# Substitutions in a minibinder against an Apea-like HEPN domain protein

Target, an Apea-like HEPN domain-containing protein from Planctomycetota: MRFHRACSWLQEAQRLDADTDLDHILIFQWIAFNALYGQWDAERHEPRPDRECWRLFLERMMALDASGRIVSLLRENRGLVLAIVENAYLNRFFWERPNTGKTGSTMRKGRNRVQFLYSHRKWKQALVDVVDRIYLLRCQLVHGAATFGSRLNRKALKHCTMMMGKLVPAFLVVWIDHGADEDWRQMCYPPVS

Starting minibinder, 63 residues: GPTEEQVEGLQQLNKSLLLSARAEGEETGQRVLRRLKKILRKYEEYPPEAIERVIKFLDEVMA

Predicted structure:
Amino acid sequence: MRFHRACSWLQEAQRLDADTDLDHILIFQWIAFNALYGQWDAERHEPRPDRECWRLFLERMMALDASGRIVSLLRENRGLVLAIVENAYLNRFFWERPNTGKTGSTMRKGRNRVQFLYSHRKWKQALVDVVDRIYLLRCQLVHGAATFGSRLNRKALKHCTMMMGKLVPAFLVVWIDHGADEDWRQMCYPPVS
Amino acid sequence: GPTEEQVEGLQQLNKSLLLSARAEGEETGQRVLRRLKKILRKYEEYPPEAIERVIKFLDEVMA
């Protein structure tokens, strides 16, 4: 069920026009990703906390990825990862203290972080960092915050949709090759049989 | 049952996944194809005929 749900939403994201539909593309890509990582809290009858679930999913994907497909993707796309992680508008510290004139310092810290993770081959941390930045952008879109009608986020949307367009298919291949027989626990809003 | 557009979309997406796996090596592509077929055959929301159409298409792509 998870695989089919993810494919269904990823197909719709891929049908959209990257020149005009970046917001829709990111939302659909994230829904496809959520179909893989989401877990149901049977005691509370609600989805488990989103950020905890996708972090665990990424750890499990990295552990299952025997051929290093995800690591190769990160290596091949260092520039894109850098662009996402150094973007001040995708940084929690920027939103804690907006308009402090610290945009340059925030970007420099993100750049230094990526350089450190890549030189020390901290691939799991690099994956979590880039997905966390994409998650922050998705949260901004869902809440209708600074991204709706704003030109500030168009570059961020372009980079994040490019990265998600590479990551979600890679996760699907790992799922097919290694993950189909794993216990991913109950999916959100369990299927009616 | 699924529309023809839904079947074609499933074919095209899974083709792209298989070609991505094959780019890493022929053995990898064939292994992913075998495992993908097992996943698809367990899918009960589509009629078996529609699933076998998707599988036949993927076999031809990877032939």
């Amino acid at each position: 069920m998870r695989f089919h749900r993810a494919c269904s939403w990823l197909q719709e994201a891929q049908r959209l026009d990257a020149d005009t539909d970046l917001d829709h593309i990111l939302i659909f890509q994230w829904i496809a990703f959520n179909a893989l990582y989401g877990q149901w809290d049977a005691e509370r009858h609600e989805p488990r906390p989103d950020r905890e679930c996708w972090r665990l999913f990424l750890e499990r994907m990295m552990a299952l990825d025997a051929s290093g497909r995800i690591v190769s993707l990160l290596r091949e796309n260092r520039g894109l990862v850098l662009a996402i992680v150094e973007n001040a508008y995708l940084n929690r510290f920027f939103w804690e203290r907006p308009n402090t004139g610290k945009t340059g310092s925030t970007m420099r810290k993100g750049r230094n972080r990526v350089q450190f993770l890549y030189s020390h081959r901290k691939w799991k941390q690099a994956l979590v960092d880039v997905v966390d930045r994409i998650y922050l952008l998705r949260c901004q879109l869902v809440h209708g915050a600074a991204t709706f009608g704003s030109r500030l986020n168009r570059k961020a949307l372009k980079h994040c949709t490019m990265m998600m367009g590479k990551l979600v298919p890679a996760f699907l291949v790992v799922w097919i090759d290694h993950g189909a027989d794993e216990d991913w626990r109950q999916m959100c809003y369990p299927p009616v049989s | 049952g699924p529309t023809e557009e839904q079947v074609e979309g499933l074919q095209q997406l899974n083709k792209s996944l298989l070609l991505s796996a094959r780019a890493e090596g022929e053995e990898t592509g064939q292994r992913v194809l075998r495992r993908l077929k097992k996943i698809l055959r367990k899918y009960e929301e589509y009629p078996p005929e529609a699933i076998e159409r998707v599988i036949k298409f993927l076999d031809e792509v990877m032939a």

The largely helical site joined the target's N-terminal segment (M1 to R15) with residues from P169 to A180, and R69 lay at one edge. Binder helices 1 and 2 supplied most of the contacts. All structures and outcomes here were computed, and none was measured. Each candidate was built from, and compared with, the template, meaning the best design up to that point.

## Helix 2 near target D177 and I176

R31W with E45D was expected to hurt binding severely. Binder R31 had formed a salt bridge with target D177, and binder E45 had rested against target M1. Tryptophan cannot replace that charge pair, and aspartate has a shorter reach than glutamate. The candidate could not be placed reliably on the target.

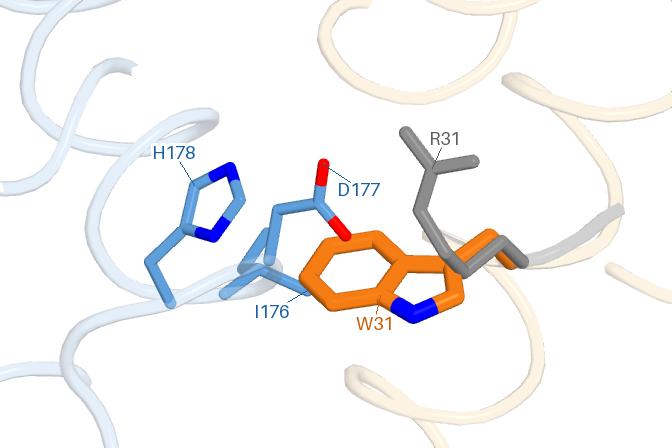
R31W overlaid on the template's pose near target I176, D177 and H178, with the old side chain gray, the new one orange and target residues blue. These views use one predicted model apiece and draw its polar contacts as dashes; a bond that most other predictions lack is treated as absent in the text.

R31Q alone was also expected to give a far weaker binder, again without a dependable model of the complex. Glutamine is polar but neutral, which suggested that the positive charge facing target D177 mattered.

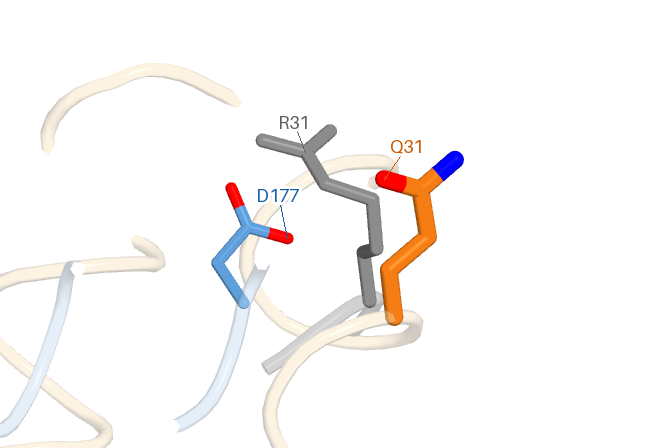
R31Q beside target D177.

L36F with E45K was expected to hurt greatly, and its binding mode was uncertain. Phenylalanine may have crowded the space binder L36 filled between target F3 and I176, although the charge reversal beside target M1 could also have contributed.

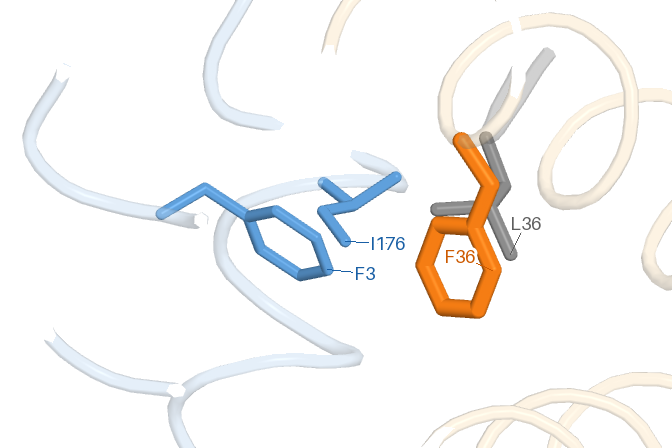
L36F with target F3 and I176.

## Helix 1 along the target's N-terminal segment

L10F was expected to help. The binder's leucine had only grazed target C7 and Q11, whereas phenylalanine lay against target H4 and C7, probably filling spare room. Binder residues 6 and 10 both gained backbone hydrogen bonds to target Q11, while binder R31 stopped packing against D177 but kept the salt bridge. This candidate became the template.

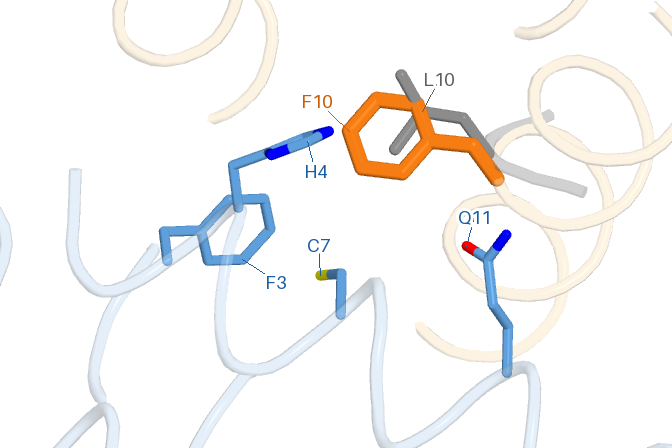
L10F among target F3, H4, C7 and Q11.

Combining F10L with L13Q was expected to weaken binding sharply, and no trustworthy complex emerged. The reversion removed the newly added ring, while glutamine put a polar amide where binder L13 had covered target C7 and L10.

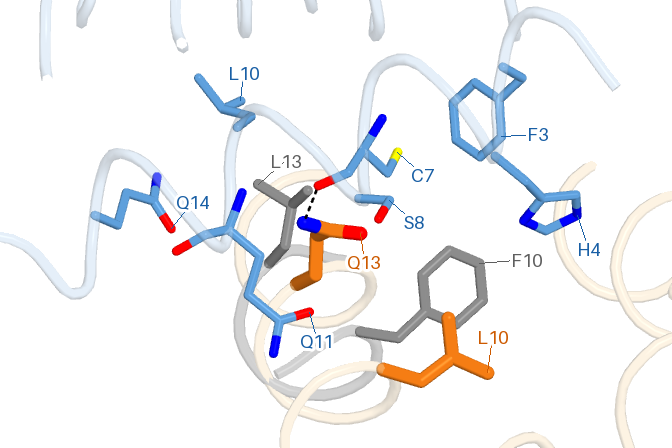
L13Q and F10L with target F3, H4, C7, S8, L10, Q11 and Q14.

## The hydrophobic center and its rim

L33Y with A63E was expected to make little difference. Neither binder position touched the target consistently before or after, and the template was retained.

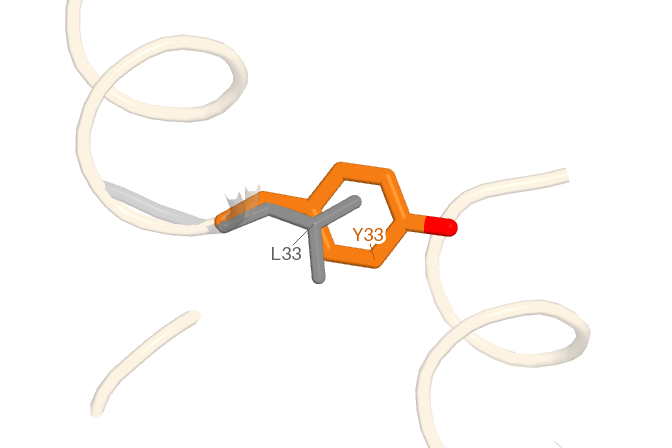
L33Y, with no target residue close enough to draw.

A far weaker binder was expected from E24L with R35Q. Binder E24 had paired with target R69, and binder R35 had lain across I176 while engaging both the carboxylate and the backbone of D177. Two salt bridges were removed at once, so the failure to find a convincing pose could not be assigned to either.

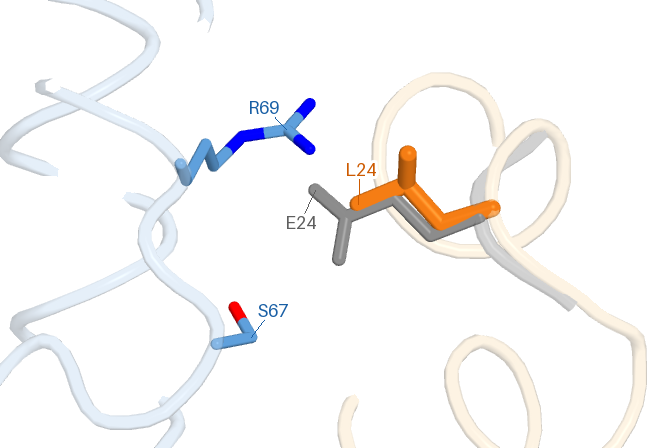
E24L overlaid on the template's pose near target S67 and R69.

L17F with I39F was expected to hurt badly and left the interface unresolved. Binder L17 had fitted against target P169, L172 and V173, and binder I39 against F3, I176 and A180. Both substitutions were hydrophobic, so bulk or shape was the likelier problem.

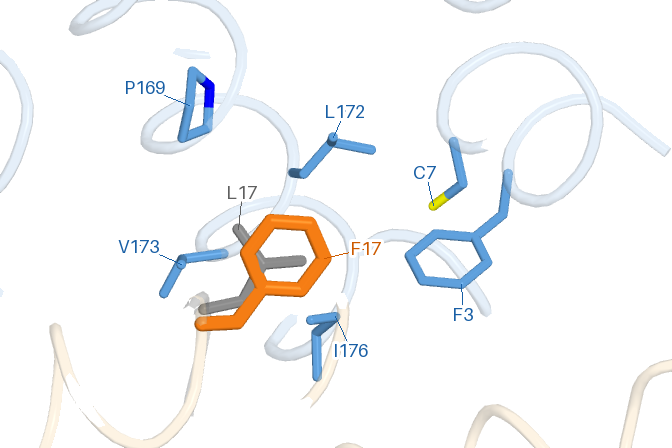
L17F with target F3, C7, P169, L172, V173 and I176.

L13V with L40Y was expected to bind much more weakly. The shorter valine touched target C7 and Q11 but no longer L10, while tyrosine reached F3 and H4 where leucine had merely brushed F3. Both backbone hydrogen bonds to target Q11 disappeared, as did binder V32's contact with D177. The added aromatic contact may have come at the cost of the wider fit.

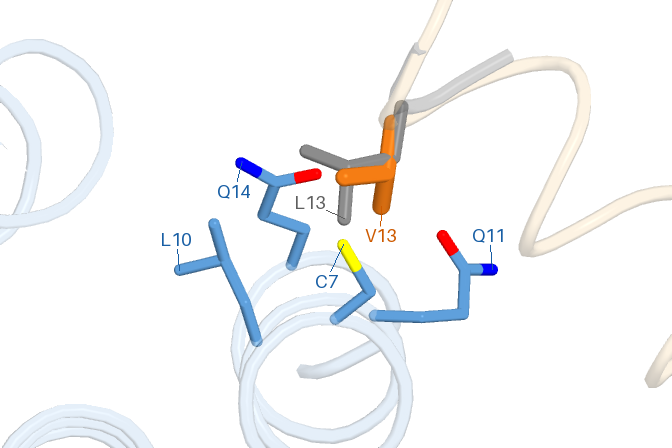
L13V with target C7, L10, Q11 and Q14.

K38R with K42E was expected to leave binding about the same. Both binder positions stayed free of steady contacts. Elsewhere, binder E24 gained a hydrogen bond to target S67 and binder E45 met H4, without evident benefit. The template stood.

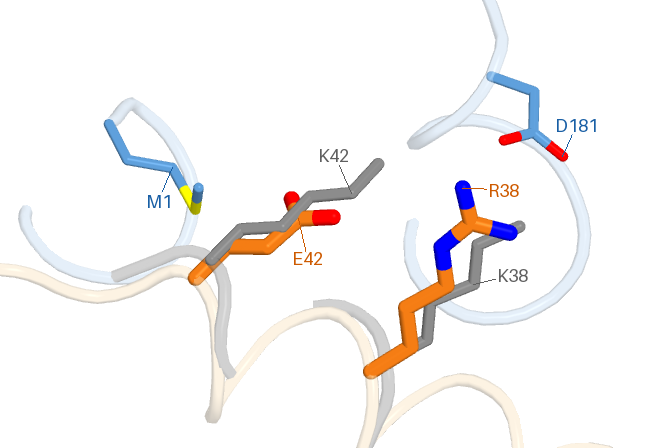
K38R and K42E with target M1 and D181.

V32T with L36K was expected to hurt heavily, and the candidate had no well-defined position on the target. Binder V32 had contacted target I176 and D177, and binder L36 had covered F3 and I176. Burying a hydroxyl and a charged amine against this mostly nonpolar patch was probably costly.

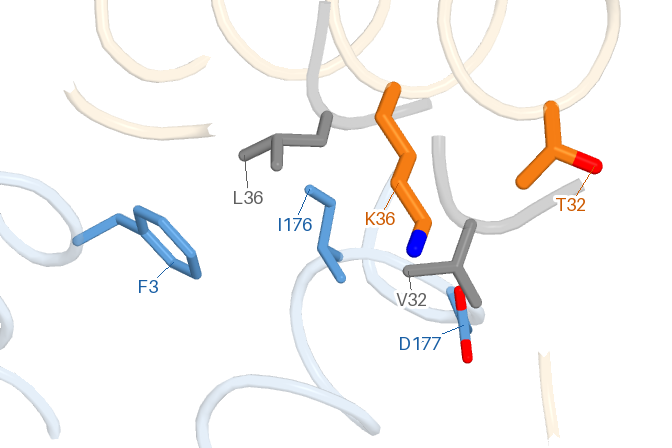
L36K and V32T with target F3, I176 and D177.

K38R alone was expected to neither help nor hurt. Unlike the lysine, the arginine just reached target D181, and binder E5 settled against R15. These contacts were apparently too peripheral to matter, and the substitution was not kept.

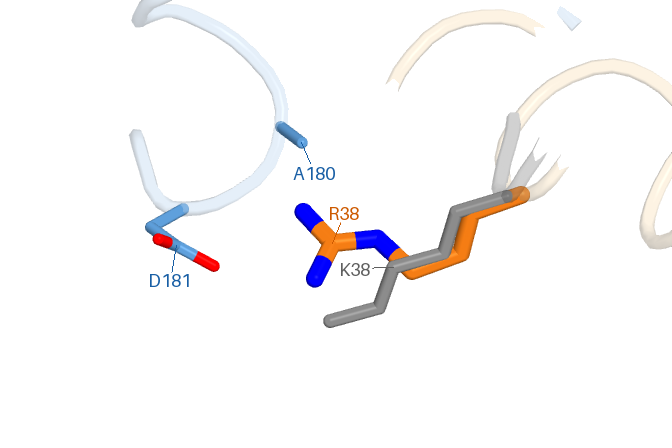
K38R near target A180 and D181.

L17E was expected to produce a far weaker binder, for which no credible pose was found. It put a carboxylate where leucine had met target P169, L172 and V173, none of which could offset the charge. As a lone substitution, it pointed directly to a need for nonpolar character here.

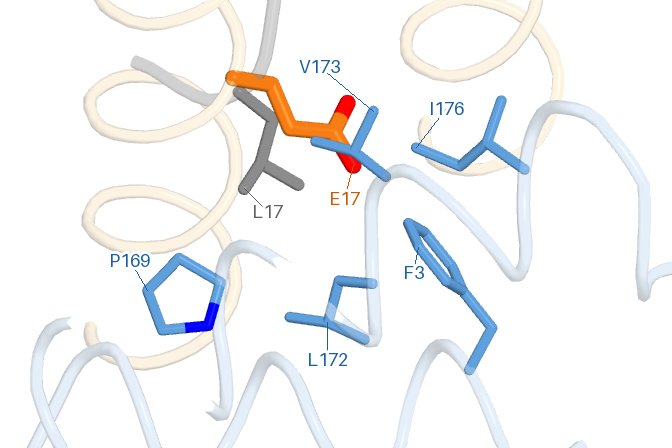
L17E overlaid on the template's pose with target F3, P169, L172, V173 and I176.

Q6L with L13E was likewise expected to hurt greatly, leaving the complex uncertain. Binder Q6 had made a backbone hydrogen bond to target Q11, and binder L13 had covered target C7 and L10. Burying glutamate there was a plausible cause, but the two effects were not separated.

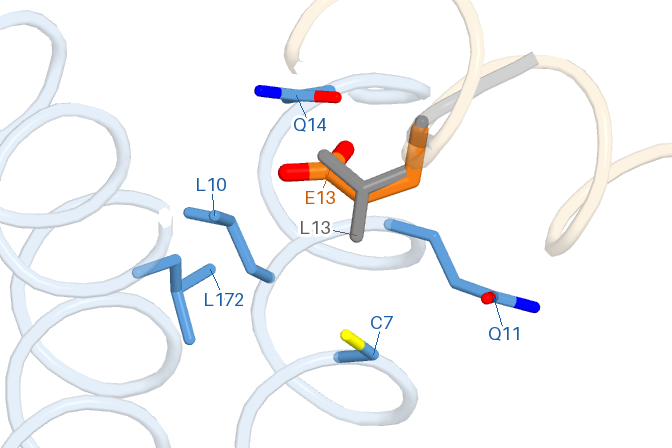
L13E overlaid on the template's pose with target C7, L10, Q11, Q14 and L172.

I39V with L40F was expected to give a weaker binder. Valine kept target F3 and I176 but exchanged A180 for M1 and W175, and phenylalanine made fuller contact with F3 than leucine had. Binder K38 gained a salt bridge to D181 and binder E5 touched R15, yet binder V32 lost I176. The central packing may have shifted unfavorably.

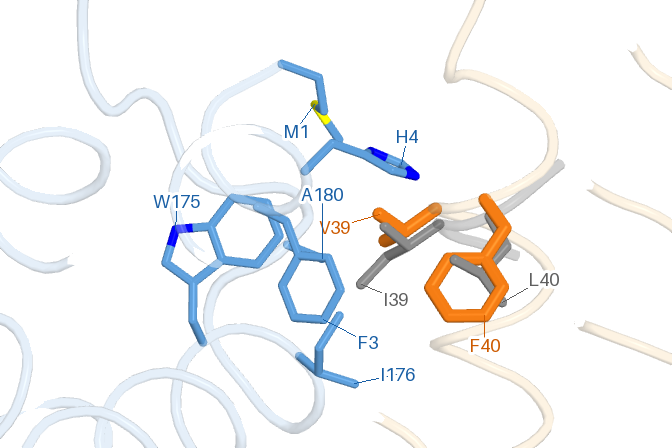
I39V and L40F with target M1, F3, H4, W175, I176 and A180.

## Outer positions and the edge near target R15

L33Y with I55L was expected to help, although neither binder position, in helices 2 and 3 respectively, steadily touched the target. Binder F10 traded its H4 contact and backbone hydrogen bond for packing against target F3 and Q11. Binder L13 also reached Q11, and binder Y43 left M1. The effect was presumably indirect, and since L33Y had seemed neutral alongside A63E, it could reflect I55L or the combination. Both substitutions entered the template.

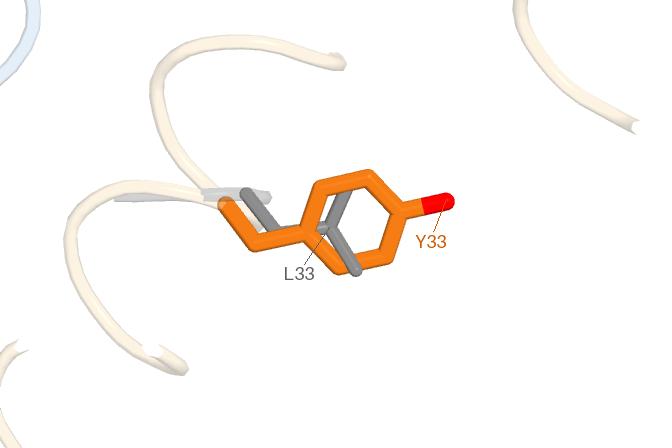
L33Y, with no target residue near enough to be shown.

G1M with G9E was expected to hurt. Binder position 1 remained out of steady contact. Where glycine had grazed target Q11, glutamate lay against Q11 and R15 and formed a salt bridge with R15. However, binder Q6 and L13 lost their Q11 contacts, and binder E45 lost a hydrogen bond to the backbone of target M1. The new charge pair apparently did not compensate.

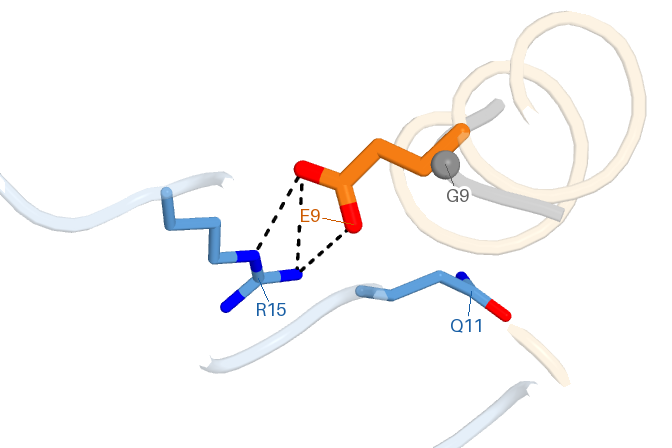
G9E with target Q11 and R15.

## The resulting interface

The best design carried L10F, L33Y and I55L. Its interface was modelled with confidence, and it was expected to be a far stronger binder than the starting design.

Its sequence: GPTEEQVEGFQQLNKSLLLSARAEGEETGQRVYRRLKKILRKYEEYPPEAIERVLKFLDEVMA

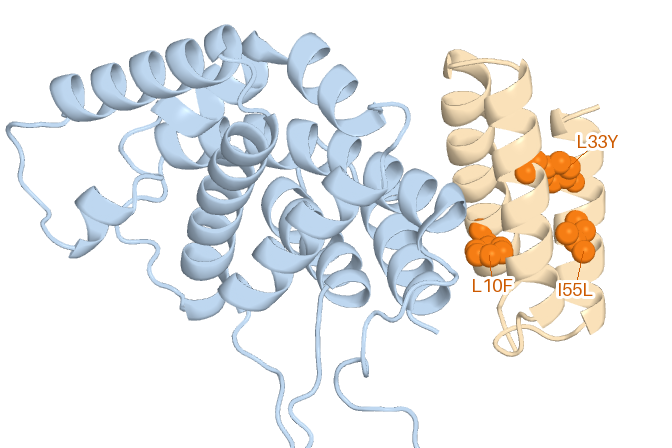
The whole final complex, with the target pale blue, the binder pale orange and side chains that differ from the start as orange spheres.

The predictions favored a closely fitted hydrophobic center. Binder F10 supplied an aromatic ring against target F3, C7 and Q11, with L13 beside it on target C7, L10 and Q11. Binder L17 covered P169, L172 and V173, while binder V32, L36 and I39 surrounded I176. Aliphatic side chains of the original size appeared to suit these five positions, though only position 17 was tested alone.

Around that center, the predictions favored complementary charges: arginine at binder positions 31 and 35 facing target D177, and glutamate at 24 facing R69. The evidence was clearest for R31. Binder Y43, E45 and Y46 completed the interface at the target's N-terminal end.

The predictions argued against polar or charged groups in the center and against neutralizing the existing salt bridges. Candidates with aromatic rings at binder positions 17, 36, 39 or 40 also fared poorly, although each carried a second substitution. Extra rim contacts brought no predicted gain when the surrounding fit was disturbed.